The target was an ankyrin repeat domain-containing protein from Microbacteriaceae.

Target sequence: MDVFLTARMKPATEFFKAFDPSDVARLAQDGRSLVMMALGNTDLASRYEVSNFLLDHGAPLGGPGSGGVTVLHVLFGHAKHDIAEDVKLAQRLIEHGADVNALDDARRLPFLEVLNMKYTDDDLAPIYDLWFQQPVLDFTTESVHGLSPIKSAAKLPYRKSILERMESYVSSHP

Starting minibinder sequence: MTMEELFKRWLKGEIDEIVPAEEPEEILPGYIPSRERAILEDDEGERWDVKIITYYEPDGVTPVRVRVQVRLIEPGEQ

Here is the predicted structure of the unmutated complex.
């Protein structure tokens, strides 16, 4: 089975059967890396195991996926998460050049994905803390649907704490 | 149902996402969407226009995803 397909669709055991060390730097026809494929895997344990393995072995992050999504859009765009693993993996992705301020083709920032997750602000606090450690943060660029991180949080009934943090940041960083 | 009950369902994992109404509907090829709409009240008396979208397998009865779109109804809105 194709190694890109197994990273995206199969348990980690099947990925490792298909994987050869010469694949580490390969890119799919659309420029996506194996890291990008693994980040899209809906099997929770395999997502983190394969992504971390590939980063351990120097895999590139590659180009954006369909719709211009970056590795951070993909990581946080899932329905199910292990938040502690998300924080560790997002830190590694940022260290390898992922941009917290990247826009996809709809002009959506990755933080919009974080705000949409099915977790409370208290549960998401470690991801929020990771964001606020970054040197420059964009909370105000609007998507093609008129949603910035600030505007989106303001329209959600359960995002009051992160909204206040973002507003404080913007007012102190004109 | 109230906004508080909606939150309890979300915390239990019965709802996968709650997003602003400006977000486009998800397209899940091969699944059948079912839409419910309601006006819900929160603890502070604010009213919310809520659209609940349940995506079913082709059998029409097995839910695979629930996504909720919310919009605050402004005072004086008709």
């Amino acid at each position: 089975m194709d190694v890109f397909l197994t990273a995206r669709m199969k348990p980690a055991t099947e990925f490792f059967k298909a994987f050869d060390p010469s694949d580490v730097a390969r890119l799919a026809q659309d420029g996506r890396s194996l890291v990008m494929m693994a980040l899209g895997n809906t099997d929770l344990a395999s997502r983190y195991e394969v992504s971390n393995f590939l980063l351990d072995h120097g895999a590139p992050l590659g180009g954006p996926g369909s719709g211009g999504v970056t590795v951070l859009h993909v990581l946080f765009g899932h329905a199910k998460h292990d938040i502690a693993e998300d924080v560790k993996l997002a830190q590694r992705l940022i260290e390898h050049g992922a941009d917290v301020n990247a826009l996809d083709d709809a002009r959506r920032l990755p933080f919009l994905e974080v705000l949409n997750m099915k977790y409370t602000d208290d549960d998401l606090a470690p991801i929020y803390d990771l964001w606020f450690q970054q040197p420059v943060l964009d909370f105000t660029t609007e998507s093609v649907h008129g949603l910035s991180p600030i505007k989106s949080a303001a329209k959600l009934p359960y995002r009051k704490s992160i909204l206040e943090r973002m507003e404080s940041y913007v007012s102190s960083h004109p | 149902m109230t906004m508080e009950e909606l939150f309890k369902r979300w915390l239990k994992g019965e709802i996968d996402e709650i997003v602003p109404a400006e977000e486009p509907e998800e397209i899940l090829p091969g699944y059948i969407p079912s839409r419910e709409r309601a006006i819900l009240e929160d603890d502070e008396g604010e009213r919310w226009d809520v659209k609940i979208i349940t995506y079913y397998e082709p059998d029409g009865v097995t839910p695979v995803r629930v996504r909720v779109q919310v919009r605050l109804i402004e005072p004086g809105e008709q």

All structures, and all judgments of whether a swap strengthened, weakened or maintained binding, were computed rather than measured.

The first variant combined M3L and F7N in the binder's first helix, where M3 rested on target P157 and F7 on target Y158. Predicted binding was essentially unchanged, and the starting design remained the baseline. L3 retained the proline contact and added packing and a backbone hydrogen bond to target Y158, which N7 also touched. These preserved contacts may explain the tolerance.

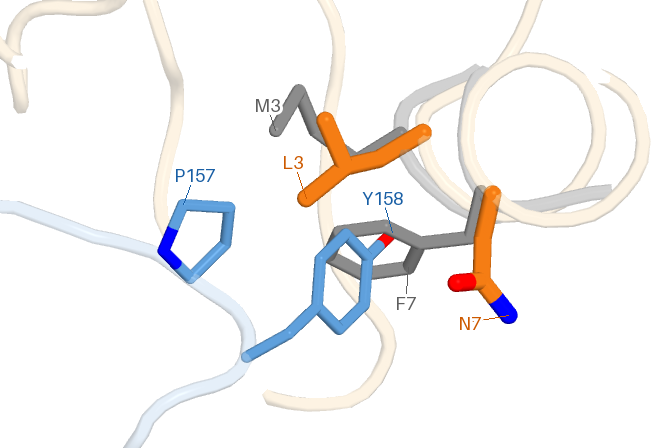
M3L and F7N beside target P157 and Y158, with old side chains in gray, new ones in orange and target residues in blue. Dashes in these pictures mark polar contacts in a single prediction; the text counts only contacts that most of the models share.

M3I replaced the same methionine over target P157. The swap was predicted to be strongly deleterious, and no reliable binding pose emerged. Unlike methionine and leucine, isoleucine branches next to the backbone, which may fit this helical position poorly.

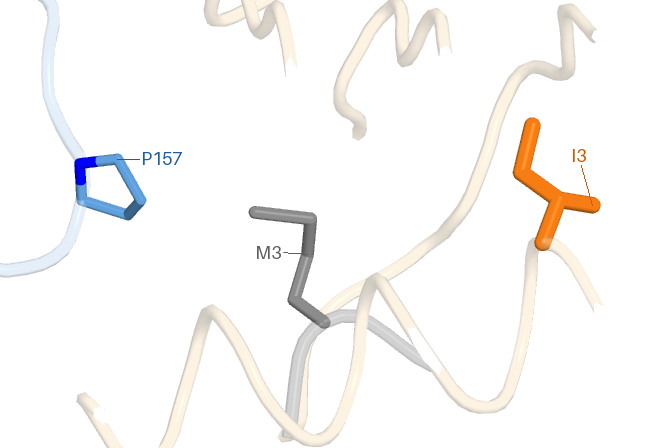
M3I overlaid on the baseline pose, with target P157.

In the binder's fourth strand, V70S altered a valine that grazed target K155, L156 and P157. Predicted binding fell sharply, leaving the binder's placement uncertain. Its slight contact suggests that the valine mattered more as nonpolar support for the fold.

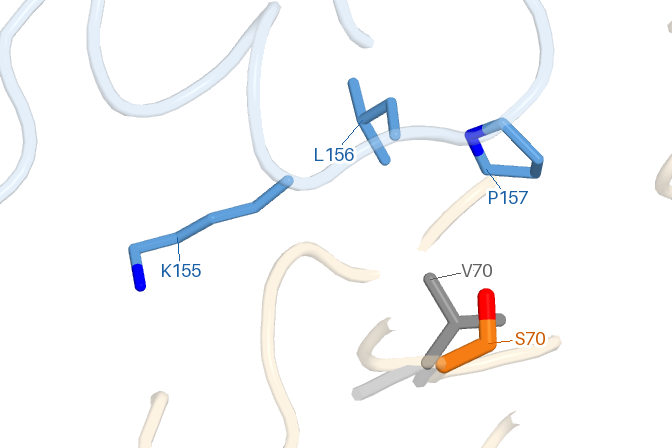
V70S overlaid on the baseline pose, with target K155, L156 and P157.

V70H changed that valine again, together with G13A at a loop glycine lightly touching target K118. The variant underperformed badly in silico and had no dependable pose. Histidine may be too bulky or polar here, or the loop may need flexibility; the effects were not separated.

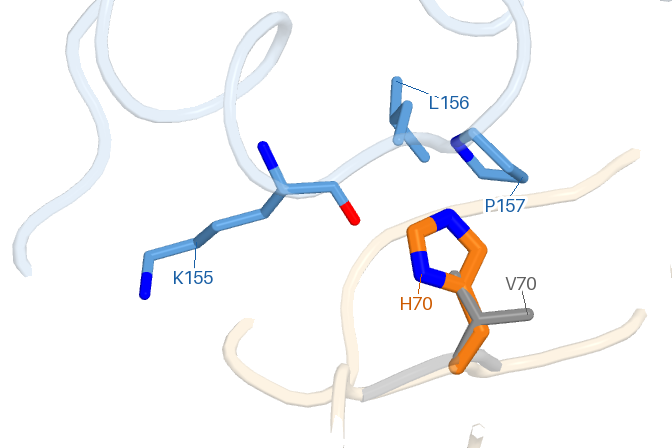
V70H overlaid on the baseline pose, with target K155, L156 and P157.

K12N replaced a first-helix lysine that had no persistent contact with the target. The swap was predicted to be beneficial and entered the baseline. N12 made no lasting contact either, but binder W10 gained packing against target R159. The benefit was presumably indirect, perhaps through an adjustment of the helix.

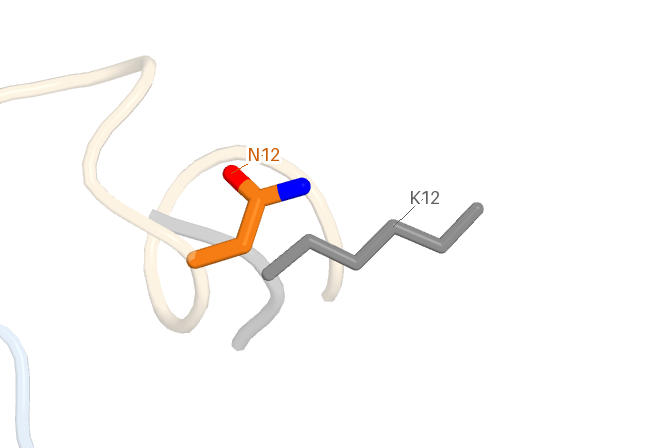
K12N, with no target residue near enough to draw.

M3D and F7Y changed the helix face where M3 met target P157 and hydrogen-bonded through the backbone to target Y158, and where F7 lay against that tyrosine. Together they were predicted to destabilize the complex severely, and no trustworthy pose resulted. Placing a charge against proline was a plausible cost, although the added hydroxyl of binder Y7 could have contributed.

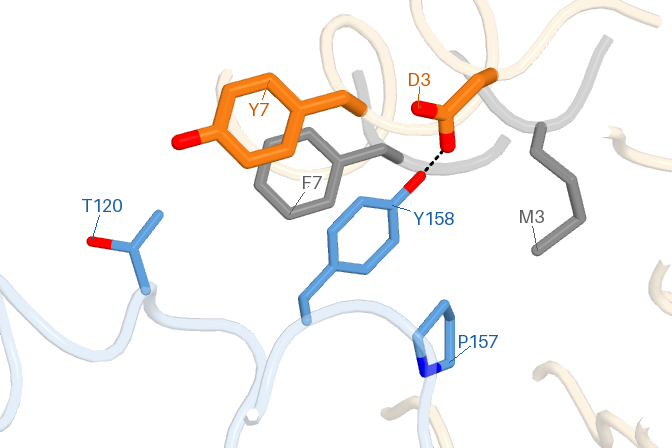
M3D and F7Y with target T120, P157 and Y158.

F7I and W48S removed two aromatic side chains, F7 from target Y158 and W48, in the third strand, from target P157. Predicted binding was greatly reduced, and the binder could not be placed reliably. The loss of broad nonpolar surfaces probably mattered, though neither swap could be singled out.

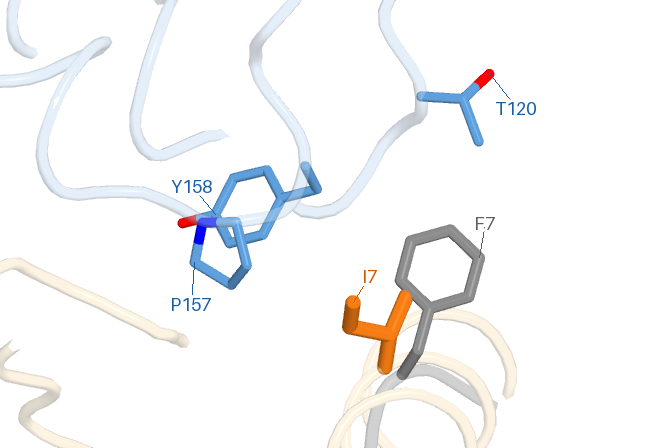
F7I with target T120, P157 and Y158.

E17Q was paired with E22F. In the first strand, E17 touched target N116 and lay near the like charge of target E113, while loop residue E22 contacted target L147 and formed a salt bridge with target K155. This variant far outperformed the baseline in silico and replaced it. In a shifted pose, Q17 hydrogen-bonded to the backbone of target G77, and F22 only brushed target H145. Binder W10 gained packing and a hydrogen bond at target N116, and binder F7 took over from M3 on target P157. Relief of charge repulsion was an attractive explanation, but E17Q was not tested alone.

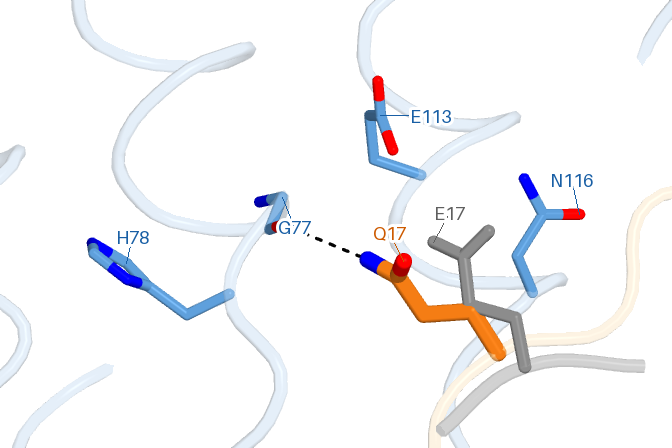
E17Q with target G77, H78, E113 and N116.

F22D and L28E introduced acids at two loop positions, where F22 skimmed target H145 and L28 had no regular target partner. The pair was predicted to be highly deleterious. Yet D22 recovered the contact with target L147 and the salt bridge to target K155, while the pose moved and binder W10 left target N116. These mixed changes did not clearly explain the loss.

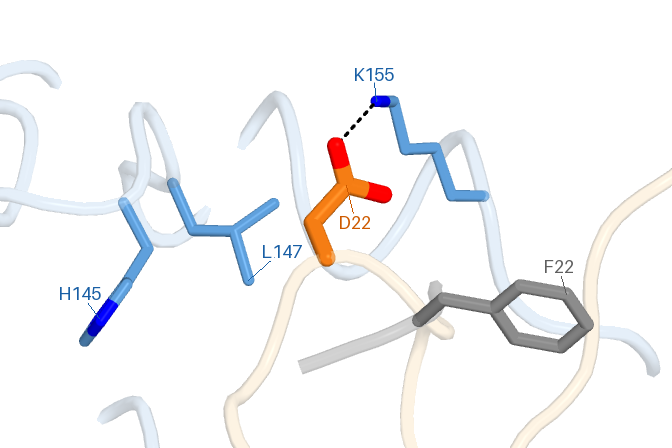
F22D with target H145, L147 and K155, the old binder superimposed on the new pose.

A21E and E44D also lay in binder loops, with A21 against target L147 and E44 lacking a stable contact. Predicted binding dropped steeply, and no credible pose was found. A larger, charged residue may have been unwelcome beside the leucine, though a contribution from E44D could not be excluded.

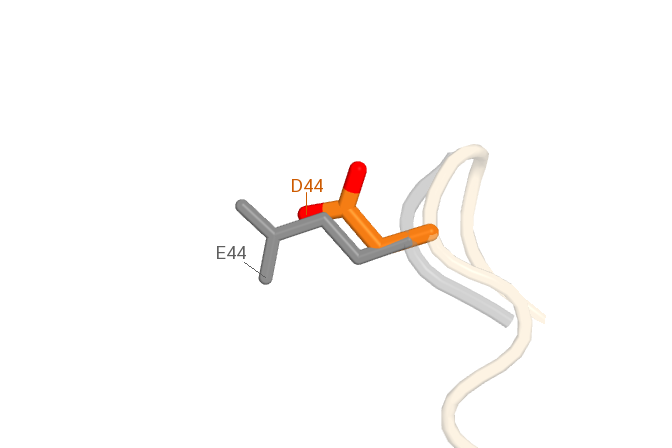
E44D overlaid on the baseline pose, with no target residue in range.

F7I was then made alone, at a phenylalanine now resting on target P157. It was predicted to destabilize the complex markedly. I7 touched target P157 and Y158, but the pose shifted and binder W10 lost its hydrogen bonds to the backbones of target N116 and M117. New contacts, including binder L11 on target Y119, apparently did not compensate.

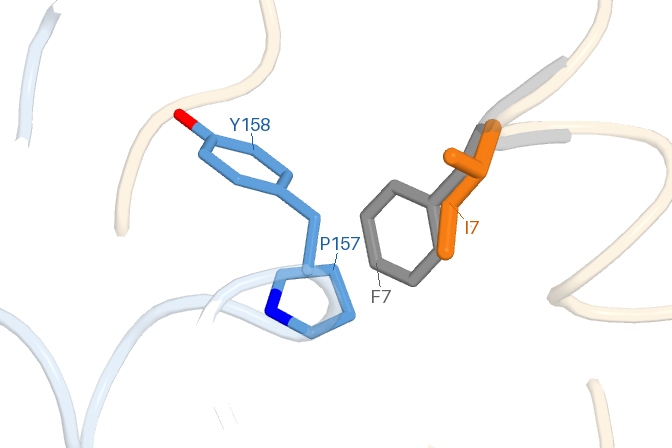
F7I with target P157 and Y158, the old binder superimposed on the new pose.

L28E was likewise isolated, at the loop leucine with no consistent target contact. It underperformed by a wide margin in silico and gave no reliable pose. Interface contacts offered no explanation, although the leucine may support the binder's fold. This swap could therefore have accounted for the earlier loss alongside F22D.

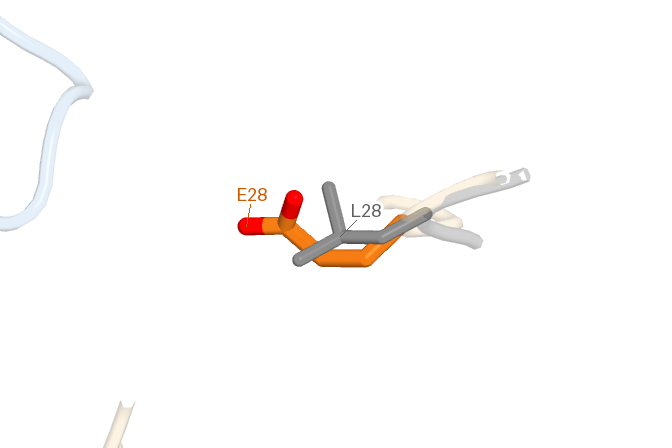
L28E overlaid on the baseline pose, with no target residue nearby.

Another variant joined F7I, at the contact with target P157, to F22D, at the glancing contact with target H145. Predicted binding improved, and both swaps were carried forward. I7 stayed on the proline, while D22 packed against target L147 and K155 and formed a salt bridge with the lysine. As the pose moved, binder W10 lost its hydrogen bonds to target N116 and M117, but binder L11 reached target Y119 and binder I18 gained a backbone hydrogen bond to target Y158. Since F7I alone had fared poorly, aspartate made the difference in this background, plausibly by anchoring the loop through charge pairing.

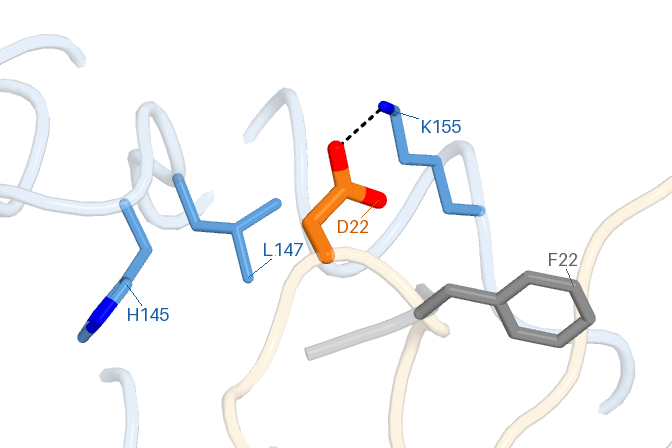
F22D beside target H145, L147 and K155, with the old binder laid over the new pose.

I18V and P20A trimmed the first strand, where I18 packed and hydrogen-bonded with target Y158 and P20 nestled among target L147, S152, K155 and L156. The combination was predicted to be severely deleterious. V18 touched only target P157, and A20 only target K155, suggesting that the smaller residues no longer filled this surface.

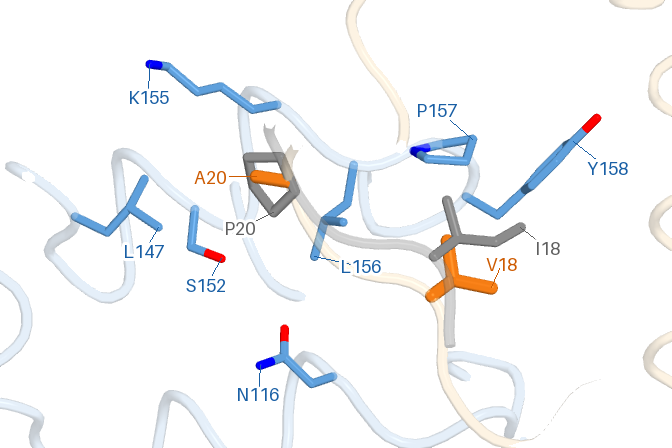
I18V and P20A with target N116, L147, S152 and K155 through Y158.

G13Q and I15Y enlarged two loop residues, each in marginal contact with target K118. A large reduction in predicted binding followed. Y15 packed against that lysine and made a backbone hydrogen bond to it, whereas Q13 found no lasting partner. Binder I7, W10 and L11 lost target P157, Y158 and Y119, respectively, so the local gain seemingly came at the helix's expense.

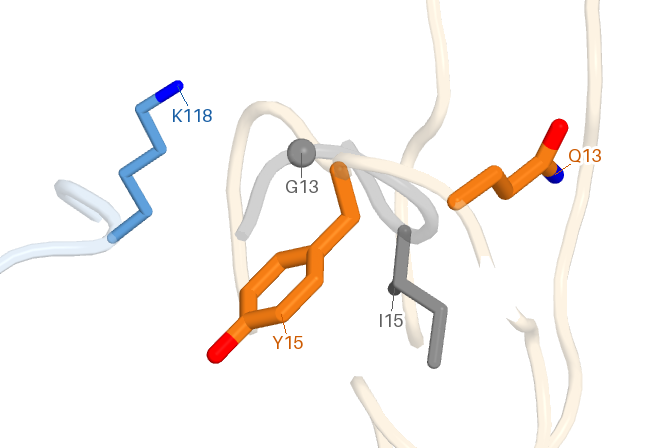
G13Q and I15Y with target K118.

Q17S shortened a strand residue that grazed target N116, while E23K reversed the charge of a loop glutamate that paired with target R108 and lay on target L147. The variant underperformed heavily in silico. Neither new residue held a contact, and binder P20 and D22 also lost target L147. Repulsion between the lysine and arginine may have displaced the loop, although Q17S could share responsibility.

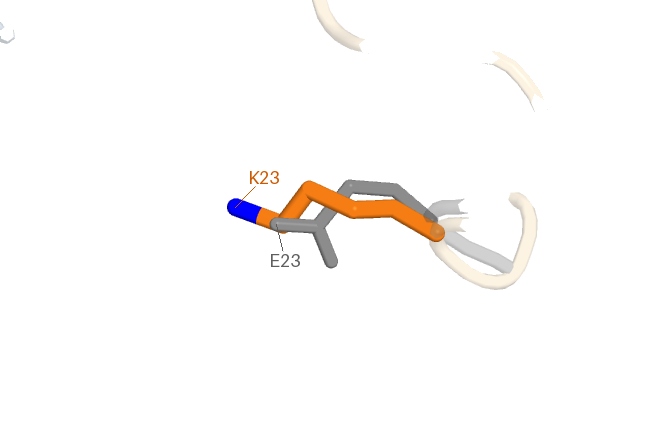
E23K, with the old binder superimposed on the new pose and no target residue in range.

E23V changed the same partner of target R108, alongside L11Q at a helix leucine lying on target Y119 and T120. These swaps were predicted to destabilize the complex greatly. Q11 kept only target T120, V23 disengaged, and binder P20 and D22 again lost target L147. The recurring pattern suggested that the salt bridge held the loop in place, though reduced packing at binder position 11 may also have counted.

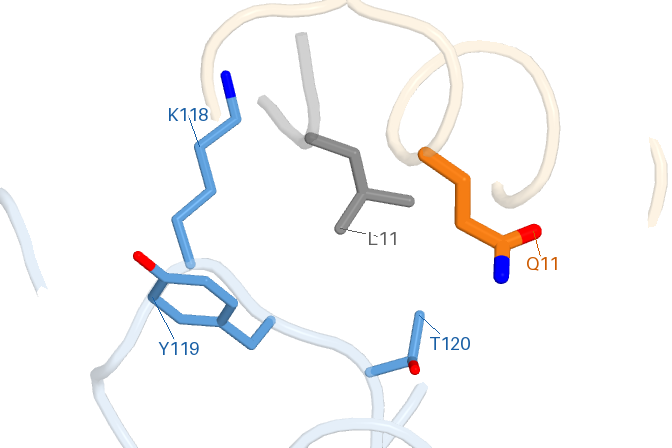
L11Q with target K118, Y119 and T120.

The best design overall carried F7I, K12N, E17Q and E22D relative to the start, which it far outperformed in silico, and its interface was predicted with confidence.

Final sequence: MTMEELIKRWLNGEIDQIVPADEPEEILPGYIPSRERAILEDDEGERWDVKIITYYEPDGVTPVRVRVQVRLIEPGEQ

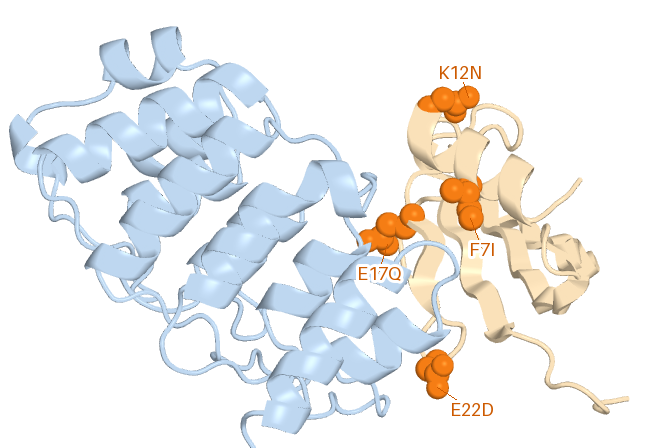
The final complex, with the target in pale blue, the binder in pale orange and side chains that differ from the start as orange spheres.

The predictions favored a binder that covered the target's nonpolar patches and paired acids with its nearby basic residues. Binder M3, I7 and W48 lay on target P157, binder W10 and I18 on target Y158, and binder L11 on target Y119 and T120, while binder P20 fitted among target L147, S152, K155 and L156. Acids at binder positions 22 and 23 complemented target K155 and R108, and isoleucine at binder position 7 was favored only alongside D22. Asparagine was preferred to lysine at binder position 12, and neutral glutamine probably suited position 17. The predictions argued against isoleucine at binder position 3 and against polar replacements for binder L28 or V70, despite those two residues' scant contact with the target. Less certainly, because the swaps came in pairs, they also disfavored shrinking binder I18, P20 or W48, adding acids at positions 3 or 21, enlarging positions 13 and 15, and removing the acid at position 23.